# Side-chain requirements of a nanobody interface with a DUF2267 domain-containing protein

A phenylalanine in one of the target's helices stood out in the modelled site, with side chains from the nanobody's framework and binding loops gathered around its ring. The target was a DUF2267 domain-containing protein, and the binder was a single antibody domain (VHH).

Target sequence: MGVDPSVNTRLYPYLTSLGDKVVAACPGRTADVIAHAIRGALGLPSPDIADLSAAESIVHMIAEQFVIDVHGVTEEQFASLKNHFDEPQIVAMLFRMALTDGLGKLEKVA

Starting nanobody: QVQLQESGGGLVQAGGSLRLSCAASGSIDRIIIMGWYRQAPGKLRELVAAIRSDGSALYADSVKGRFTISRDNAKNTVYLQMNSLKAEDTAVYYCNAILFAGGRLGNYWGQGTQVTVSS

The two are predicted to dock like this:
């Protein structure tokens, strides 16, 4: 088991329902790419992701920067997402990053 | 730097209405998305409504038809009109903004405003 049962009692059902509350779903497997980057950086159990596409690699890089220091995400990095995703998709991924970051930090202190 | 200030919370009877405001202040280059989250006692923070830079909105299923999010771009302000309020809407409501300031992305949260719906 990669997840602490006591944390799972309060957080896991809420985490699994996050997609139901976002109108524009994260494209492809980018929600898992985001979790891999952000939860991995926090030292938490995270999805195992291999063979990242170019688009997924950009998402992963931005997600890592988001959790480390969101101010390090630049307009140029944001523009690189536009080469692969439309605006609703990018907004969905940024929402996912913010939620994953916030919930992950709560999980660490719980 | 960038700060978010919520206002408009309070005590209201069931079936009543409240209007929340969230003003973003500071040197803002571009707002990507602003929205409202809420957190009831003993629960995790959940998305209520968000409005994208193009003015399109999204809502949690539990508030569709009752809540309306809108924005005033000139004031960098987002509003949440809450109608037909129910006891289950009782929570602290937080404004969130994802935006660029000084050429860099930021993820900002307000301090929250209490909404209490009495029956």
């Amino acid at each position: 088991m990669g997840v602490d049962p006591s944390v799972n009692t309060r957080l896991y059902p809420y985490l699994t329902s996050l997609g139901d509350k976002v109108v524009a779903a994260c494209p492809g497997r980018t929600a898992d790419v985001i979790a891999h980057a952000i939860r991995g950086a926090l030292g938490l159990p995270s999805p195992d992701i291999a063979d990242l596409s170019a688009a997924e690699s950009i998402v992963h890089m931005i997600a890592e920067q988001f959790v480390i220091d969101v101010h390090g995400v630049t307009e140029e990095q944001f523009a690189s997402l536009k080469n692969h995703f439309d605006e609703p998709q990018i907004v969905a991924m940024l929402f996912r990053m913010a939620l994953t970051d916030g919930l992950g930090k709560l999980e660490k202190v719980a | 730097q960038v700060q978010l200030q919520e206002s408009g919370g309070g005590l209201v009877q069931a079936g009543g209405s409240l209007r929340l405001s969230c003003a973003a202040s500071g040197s803002i280059d571009r707002i990507i998305i602003m929205g409202w989250y809420r957190q009831a006692p003993g629960k995790l923070r959940e998305l209520v409504a968000a409005i994208r830079s193009d003015g399109s909105a999204l809502y949690a299923d539990s508030v569709k038809g009752r809540f309306t999010i809108s924005r005033d771009n000139a004031k960098n302000t987002v509003y949440l009109q809450m109608n037909s309020l129910k006891a289950e809407d009782t929570a602290v409501y937080y404004c969130n903004a994802i935006l660029f300031a000084g050429g860099r992305l930021g993820n900002y949260w307000g301090q929250g405003t209490q909404v209490t719906v009495s029956s």

All structures and shifts in binding came from a predictive model's assessment of each interface, and none was measured. Residues are numbered sequentially along each chain, without an antibody numbering scheme.

In the starting model, that phenylalanine, target F95, touched binder I33, Y37, L47 and A50. The third complementarity-determining region (CDR3) lay along the target from F66 to F78. Each mutant was made from the best design at that point, called the template.

## 1. F100H

Histidine replaced binder F100, a CDR3 residue that rested against target T74, E75 and F78. The change was predicted to weaken binding and was discarded. The mutant could not be placed reliably, but a smaller, more polar ring was probably a poorer partner for target F78.

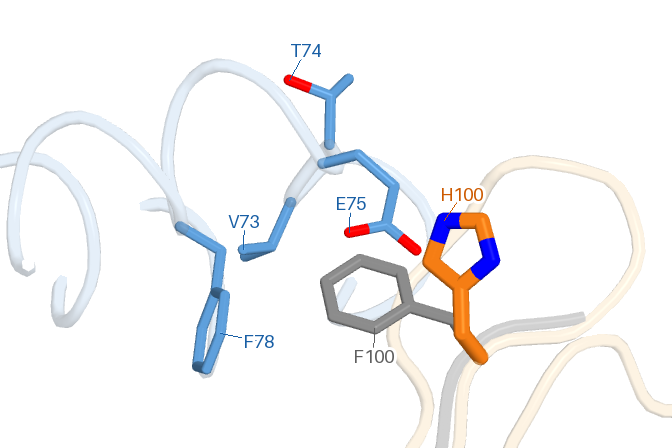
F100H laid onto the template's pose, with the old side chain in gray, the new one in orange and target V73, T74, E75 and F78 in blue. Throughout, dashed lines are the polar contacts of just the one model drawn; the text goes by what most predictions agree on, which may be fewer bonds.

## 2. R52I

In CDR2, binder R52 leaned on target V91 and was changed to isoleucine. This mutant was predicted to bind more tightly and became the template. I52 kept the contact with V91 and also reached target F95, suggesting that a branched hydrocarbon suited this nonpolar patch better than a long, charged side chain.

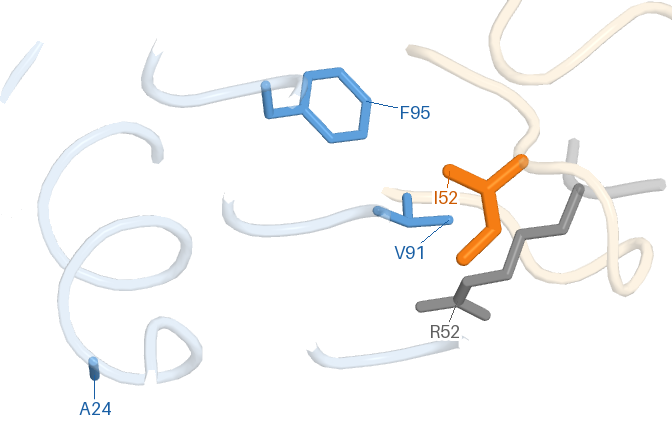
R52I beside target A24, V91 and F95.

## 3. L105F

Binder L105 in CDR3, here exchanged for phenylalanine, touched target F66, V70 and V73 and formed backbone-to-backbone hydrogen bonds with H71 and V73. Weaker binding was predicted, so leucine stayed. The ring reached target F78 and L94, but those backbone pairings disappeared, as did that of binder G103 with target E75. Accommodating the larger side chain may have pulled the loop out of register.

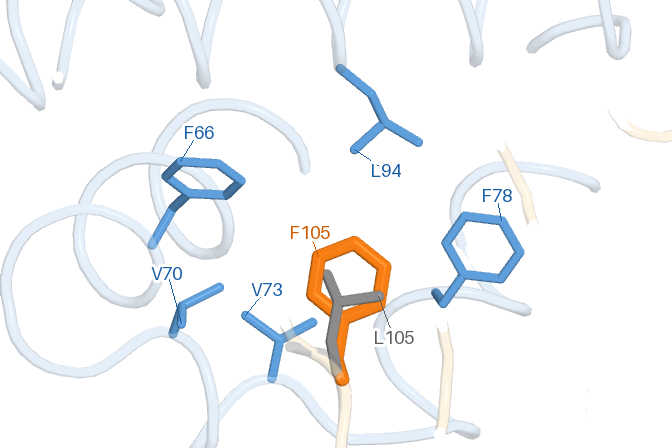
L105F among target F66, V70, V73, F78 and L94.

## 4. N107I

Isoleucine was introduced at binder N107, which lay in CDR3 against target F66 and V70. Predicted binding was essentially unchanged, and the template was retained. In a shifted pose, I107 touched only F66. Binder R30 gained a contact with target F78 while binder A50 and Y108 lost theirs with F95 and H71, so gains and losses may have cancelled.

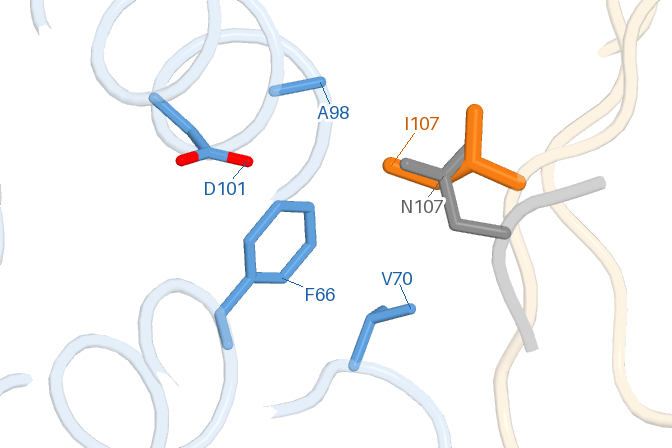
N107I with target F66, V70, A98 and D101.

## 5. S53F

Binder S53 in CDR2, hydrogen-bonded to target E87, was changed to phenylalanine. The mutant was predicted to bind more weakly and was set aside. No dependable pose emerged. Phenylalanine lacks the hydroxyl needed for that bond and would probably have put a bulky nonpolar group beside a carboxylate.

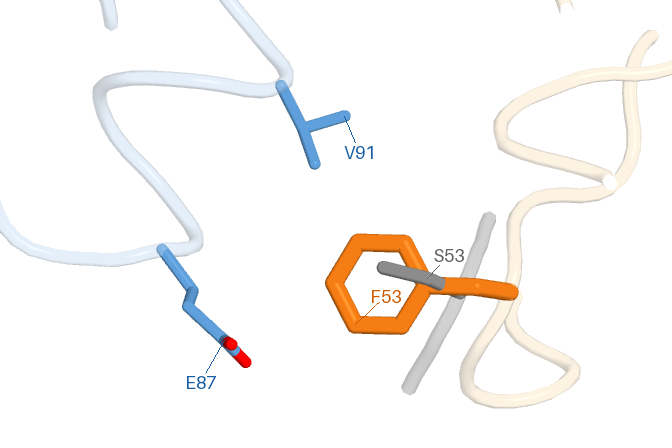
S53F near target E87 and V91.

## 6. F100K

Lysine took the place of binder F100, the CDR3 ring lying on target T74, E75 and F78. This was predicted to weaken binding greatly, and the template stood. The pose was uncertain. Although lysine could in principle pair with E75, its charge apparently did not make up for the loss of a flat, nonpolar surface.

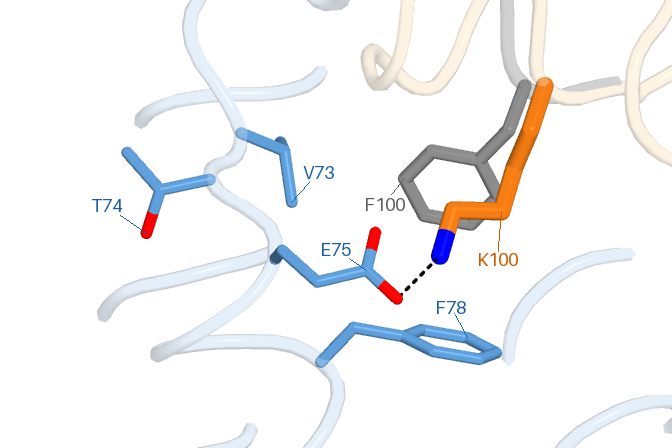
F100K with target V73, T74, E75 and F78.

## 7. G106V

Binder G106 in CDR3 only grazed target V70 and H71 before it was changed to valine. The mutant was predicted to bind far more tightly and became the template, now carrying R52I and G106V.

V106 itself made no consistent contact with the target. Elsewhere, binder R30 settled against target E75, binder I98 reached target F66, and binder L105 gained a backbone hydrogen bond to target Q65. Binder D29 no longer sat near the like-charged target E75, although binder I33 and S53 lost their links to target V91 and E87. The benefit therefore seemed indirect: valine allows fewer backbone conformations than glycine and may have held CDR3 in a better-fitting shape.

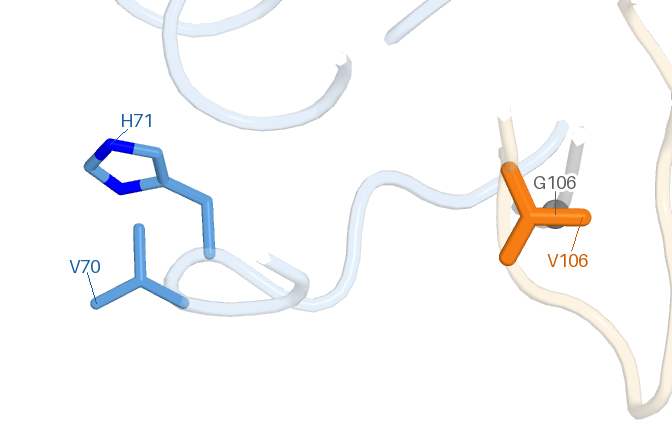
G106V with target V70 and H71.

## 8. R30K

In CDR1, binder R30 lay against target E75 and formed a salt bridge with it. Changing it to lysine was predicted to weaken binding sharply, and arginine was kept. K30 had no stable partner, binder I32 left target F78, and binder L105 and N107 lost hydrogen bonds to target Q65 and F66. Positive charge alone seemed insufficient, perhaps because the bridge needed arginine's reach and broad guanidinium group.

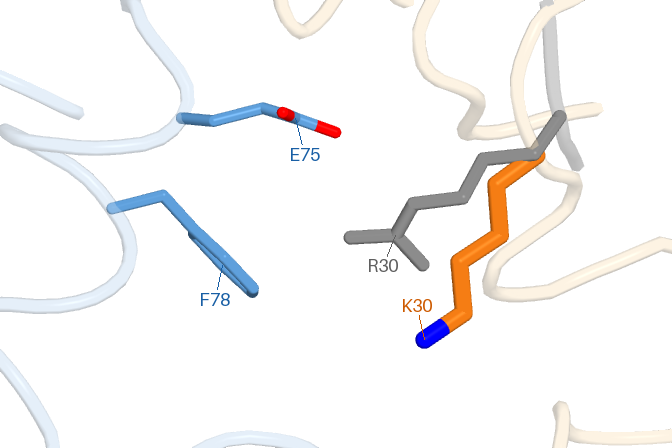
R30K near target E75 and F78.

## 9. I98L

Binder I98, a CDR3 residue in contact with target F66 and L94, was replaced by its isomer leucine. Much weaker binding was predicted, and the change was dropped. The model gave no trustworthy placement. Since size and hydrophobicity hardly differed, the position of the side-chain branch probably mattered.

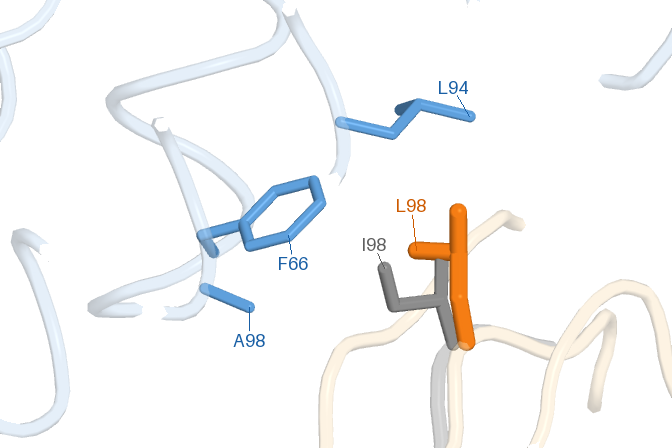
I98L laid onto the template's pose, with target F66, L94 and A98.

## 10. L58Y

Tyrosine replaced binder L58, which touched target F95 from CDR2. The mutant was predicted to bind far more weakly and was not kept. Y58 touched target K21, V23, V91 and F95, but the pose shifted, bringing binder D54 near the like-charged target E87 and breaking the hydrogen bond from binder N107 to target F66. The wider contact apparently came at the expense of the overall fit.

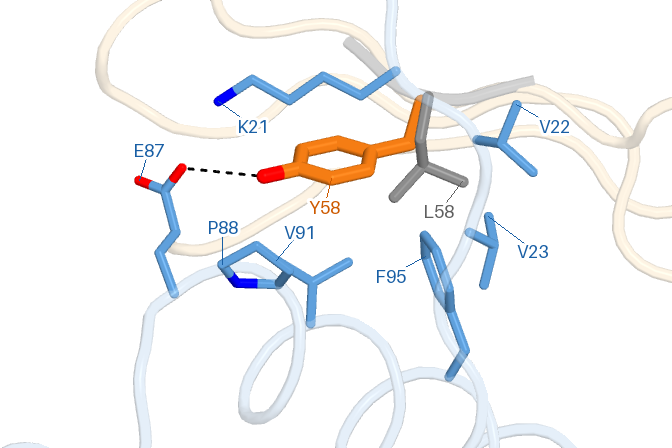
L58Y, with the old binder laid onto the new pose, among target K21, V23, E87, V91 and F95.

## 11. F100Y

This change added a hydroxyl to binder F100, the CDR3 neighbour of target T74, E75 and F78. It was predicted to weaken binding severely, so phenylalanine remained. No reliable pose was found. Together with histidine and lysine, tyrosine suggested that this site tolerated polar groups poorly, even on an aromatic ring.

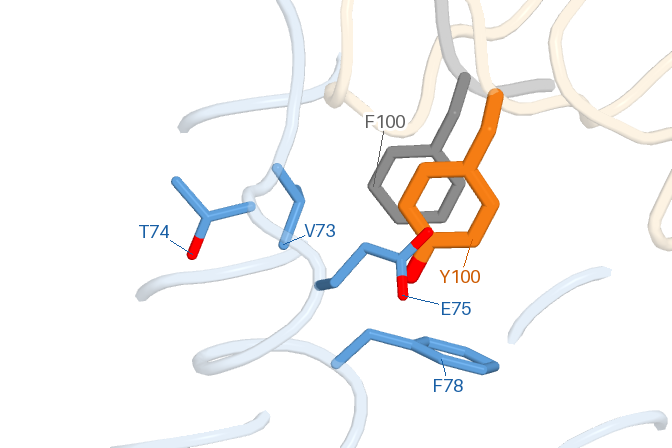
F100Y with target V73, T74, E75 and F78.

## 12. G103D

Binder G103 in CDR3, which brushed target V73, T74 and E75, became aspartate. The prediction was for much weaker binding, leaving the template in place. D103 made a backbone-to-backbone hydrogen bond with E75, but binder R30, I32 and F100 lost their packing against target E75, F78 and T74, respectively. The loop may have needed glycine's flexibility, or an acid may have been unwelcome so near E75.

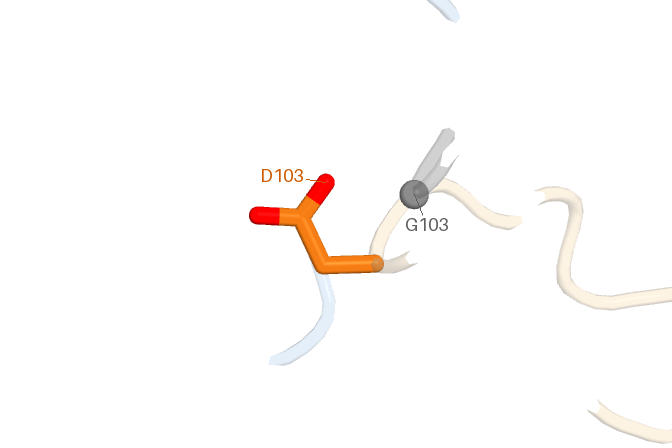
G103D, with no target residue close enough to be drawn.

## 13. I52T

Threonine was substituted for binder I52 in CDR2, which in this template rested on target V91. The mutant was predicted to bind much more weakly, and isoleucine was retained. Its placement was unresolved. Threonine is shorter and more polar, and probably offered V91 less hydrocarbon than either isoleucine or the stem of the original arginine.

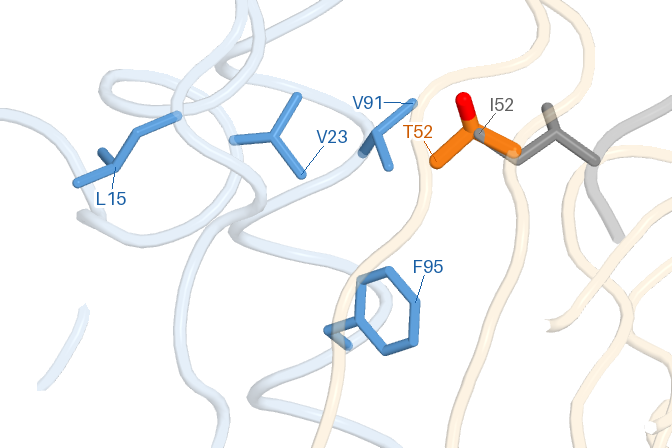
I52T with target L15, V23, V91 and F95.

## 14. R104I

Binder R104 in CDR3 lay against target D69 and G72 and formed a salt bridge with D69. Its replacement by isoleucine was predicted to weaken binding greatly and was rejected. I104 touched target G72 and V73, but the bridge was gone, and binder R30, I32 and L105 also lost contacts. The charge pair had probably helped to anchor the loop.

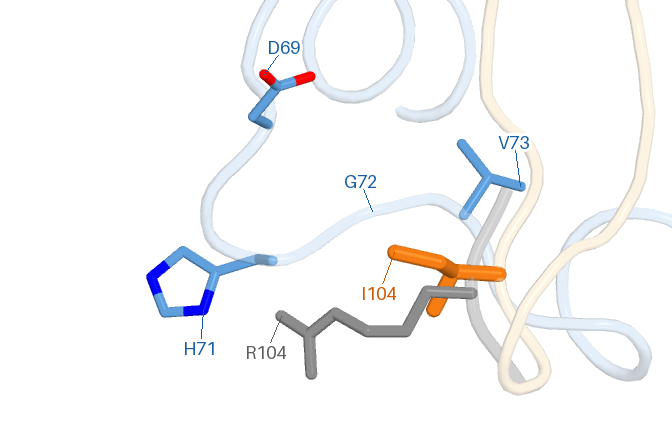
R104I beside target D69, H71, G72 and V73.

## 15. L105Y

Tyrosine replaced binder L105 in CDR3, which now touched target Q65 and V73 and made backbone hydrogen bonds with both. Far weaker binding was predicted, and the template was unchanged. The pose could not be established, but as with phenylalanine earlier, a ring may have been too bulky to preserve the backbone pairing.

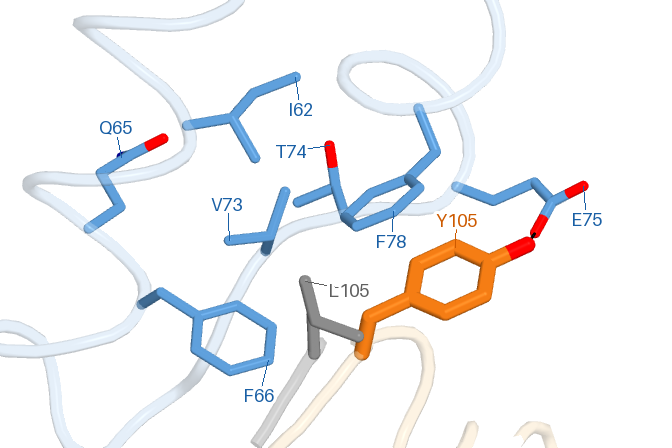
L105Y among target I62, Q65, F66, V73 and F78.

## 16. R30T

Binder R30, the CDR1 salt-bridge partner of target E75, was changed to threonine. This mutant was predicted to bind far more weakly and was discarded. T30 made no lasting contact, the pose moved, and binder I32, F100 and L105 lost interactions with target F78, T74 and Q65, respectively. As with lysine, removing arginine seemed to loosen the surrounding interface.

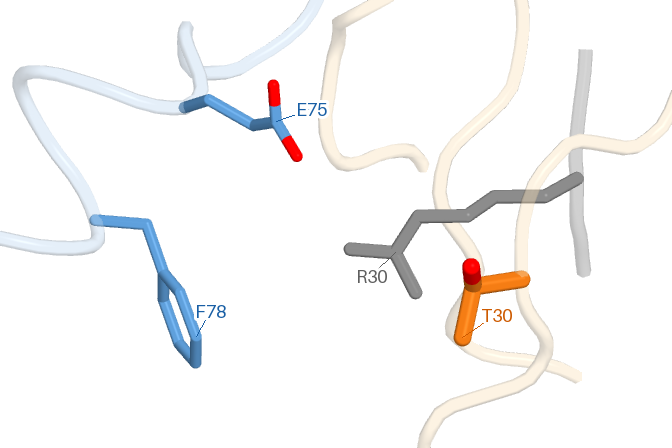
R30T near target E75 and F78.

## 17. L105F

Phenylalanine was tried again at binder L105, now next to V106 in CDR3 and in contact with target Q65 and V73. The change was predicted to weaken binding greatly, and leucine stayed. Unlike the earlier L105F mutant, this one had no credible pose. A loop stiffened by valine may have been less able to make room for a ring.

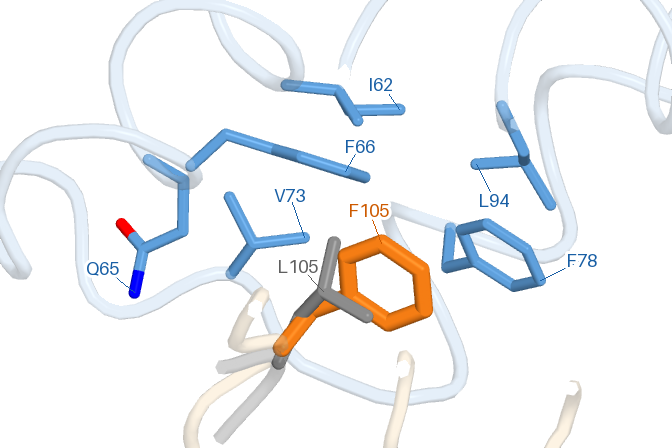
L105F laid onto the template's pose, with target I62, Q65, F66, V73, F78 and L94.

## 18. N96Y

At the base of CDR3, binder N96 made only glancing contact with target A98 and was changed to tyrosine. The mutant was predicted to bind much more weakly and was not adopted. Y96 still only skimmed A98, while a shift in pose placed binder D29 near target E75 and binder R30 near target K82, both like-charge pairings. Binder I33 and L44 also left target L94 and L103. The added bulk probably displaced the nanobody without providing a useful contact.

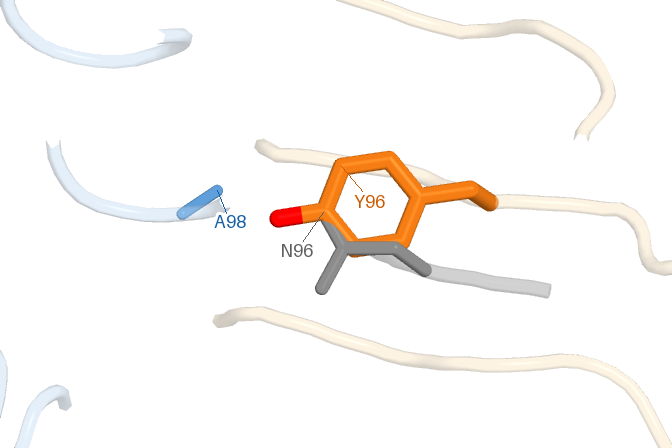
N96Y with target A98.

## The final design and what the target favored

The best design carried R52I and G106V and was predicted to bind far more tightly than the starting nanobody, with a confidently modelled interface.

Final nanobody: QVQLQESGGGLVQAGGSLRLSCAASGSIDRIIIMGWYRQAPGKLRELVAAIISDGSALYADSVKGRFTISRDNAKNTVYLQMNSLKAEDTAVYYCNAILFAGGRLVNYWGQGTQVTVSS

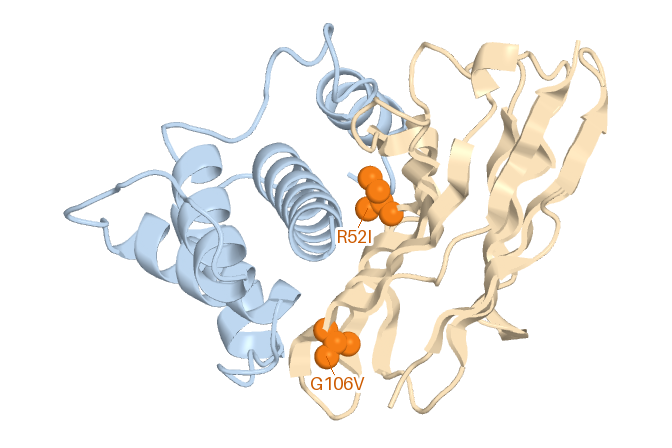
The final complex, with the target in pale blue, the binder in pale orange and the side chains changed by R52I and G106V as orange spheres.

The predictions favored nonpolar side chains of modest size over the target's helical patch of V91, L94 and F95, supplied by binder I33, L47, A50, I52, L58 and I98. Shape appeared to matter alongside hydrophobicity: isoleucine was preferred at binder positions 52 and 98, and leucine over tyrosine at 58. Target F78 was covered by binder I32 and F100, where phenylalanine outperformed every alternative tried.

At the target's acidic residues, the predictions favored arginine, with binder R30 facing E75 and binder R104 facing D69. The final model also paired binder D61 with target K21 and hydrogen-bonded binder N107 and W109 to target D101, although these links were not tested directly. Within CDR3, the preferred combination was glycine at 103, leucine at 105 with its backbone paired to target V73, and valine at 106, which probably shaped the loop.

The predictions argued against polar groups at binder positions 52 and 100, an acid at 103, and aromatic rings at 53, 58, 96 and 105. Larger side chains that touched more of the target were disfavored when they also disturbed backbone hydrogen bonds or brought like charges together.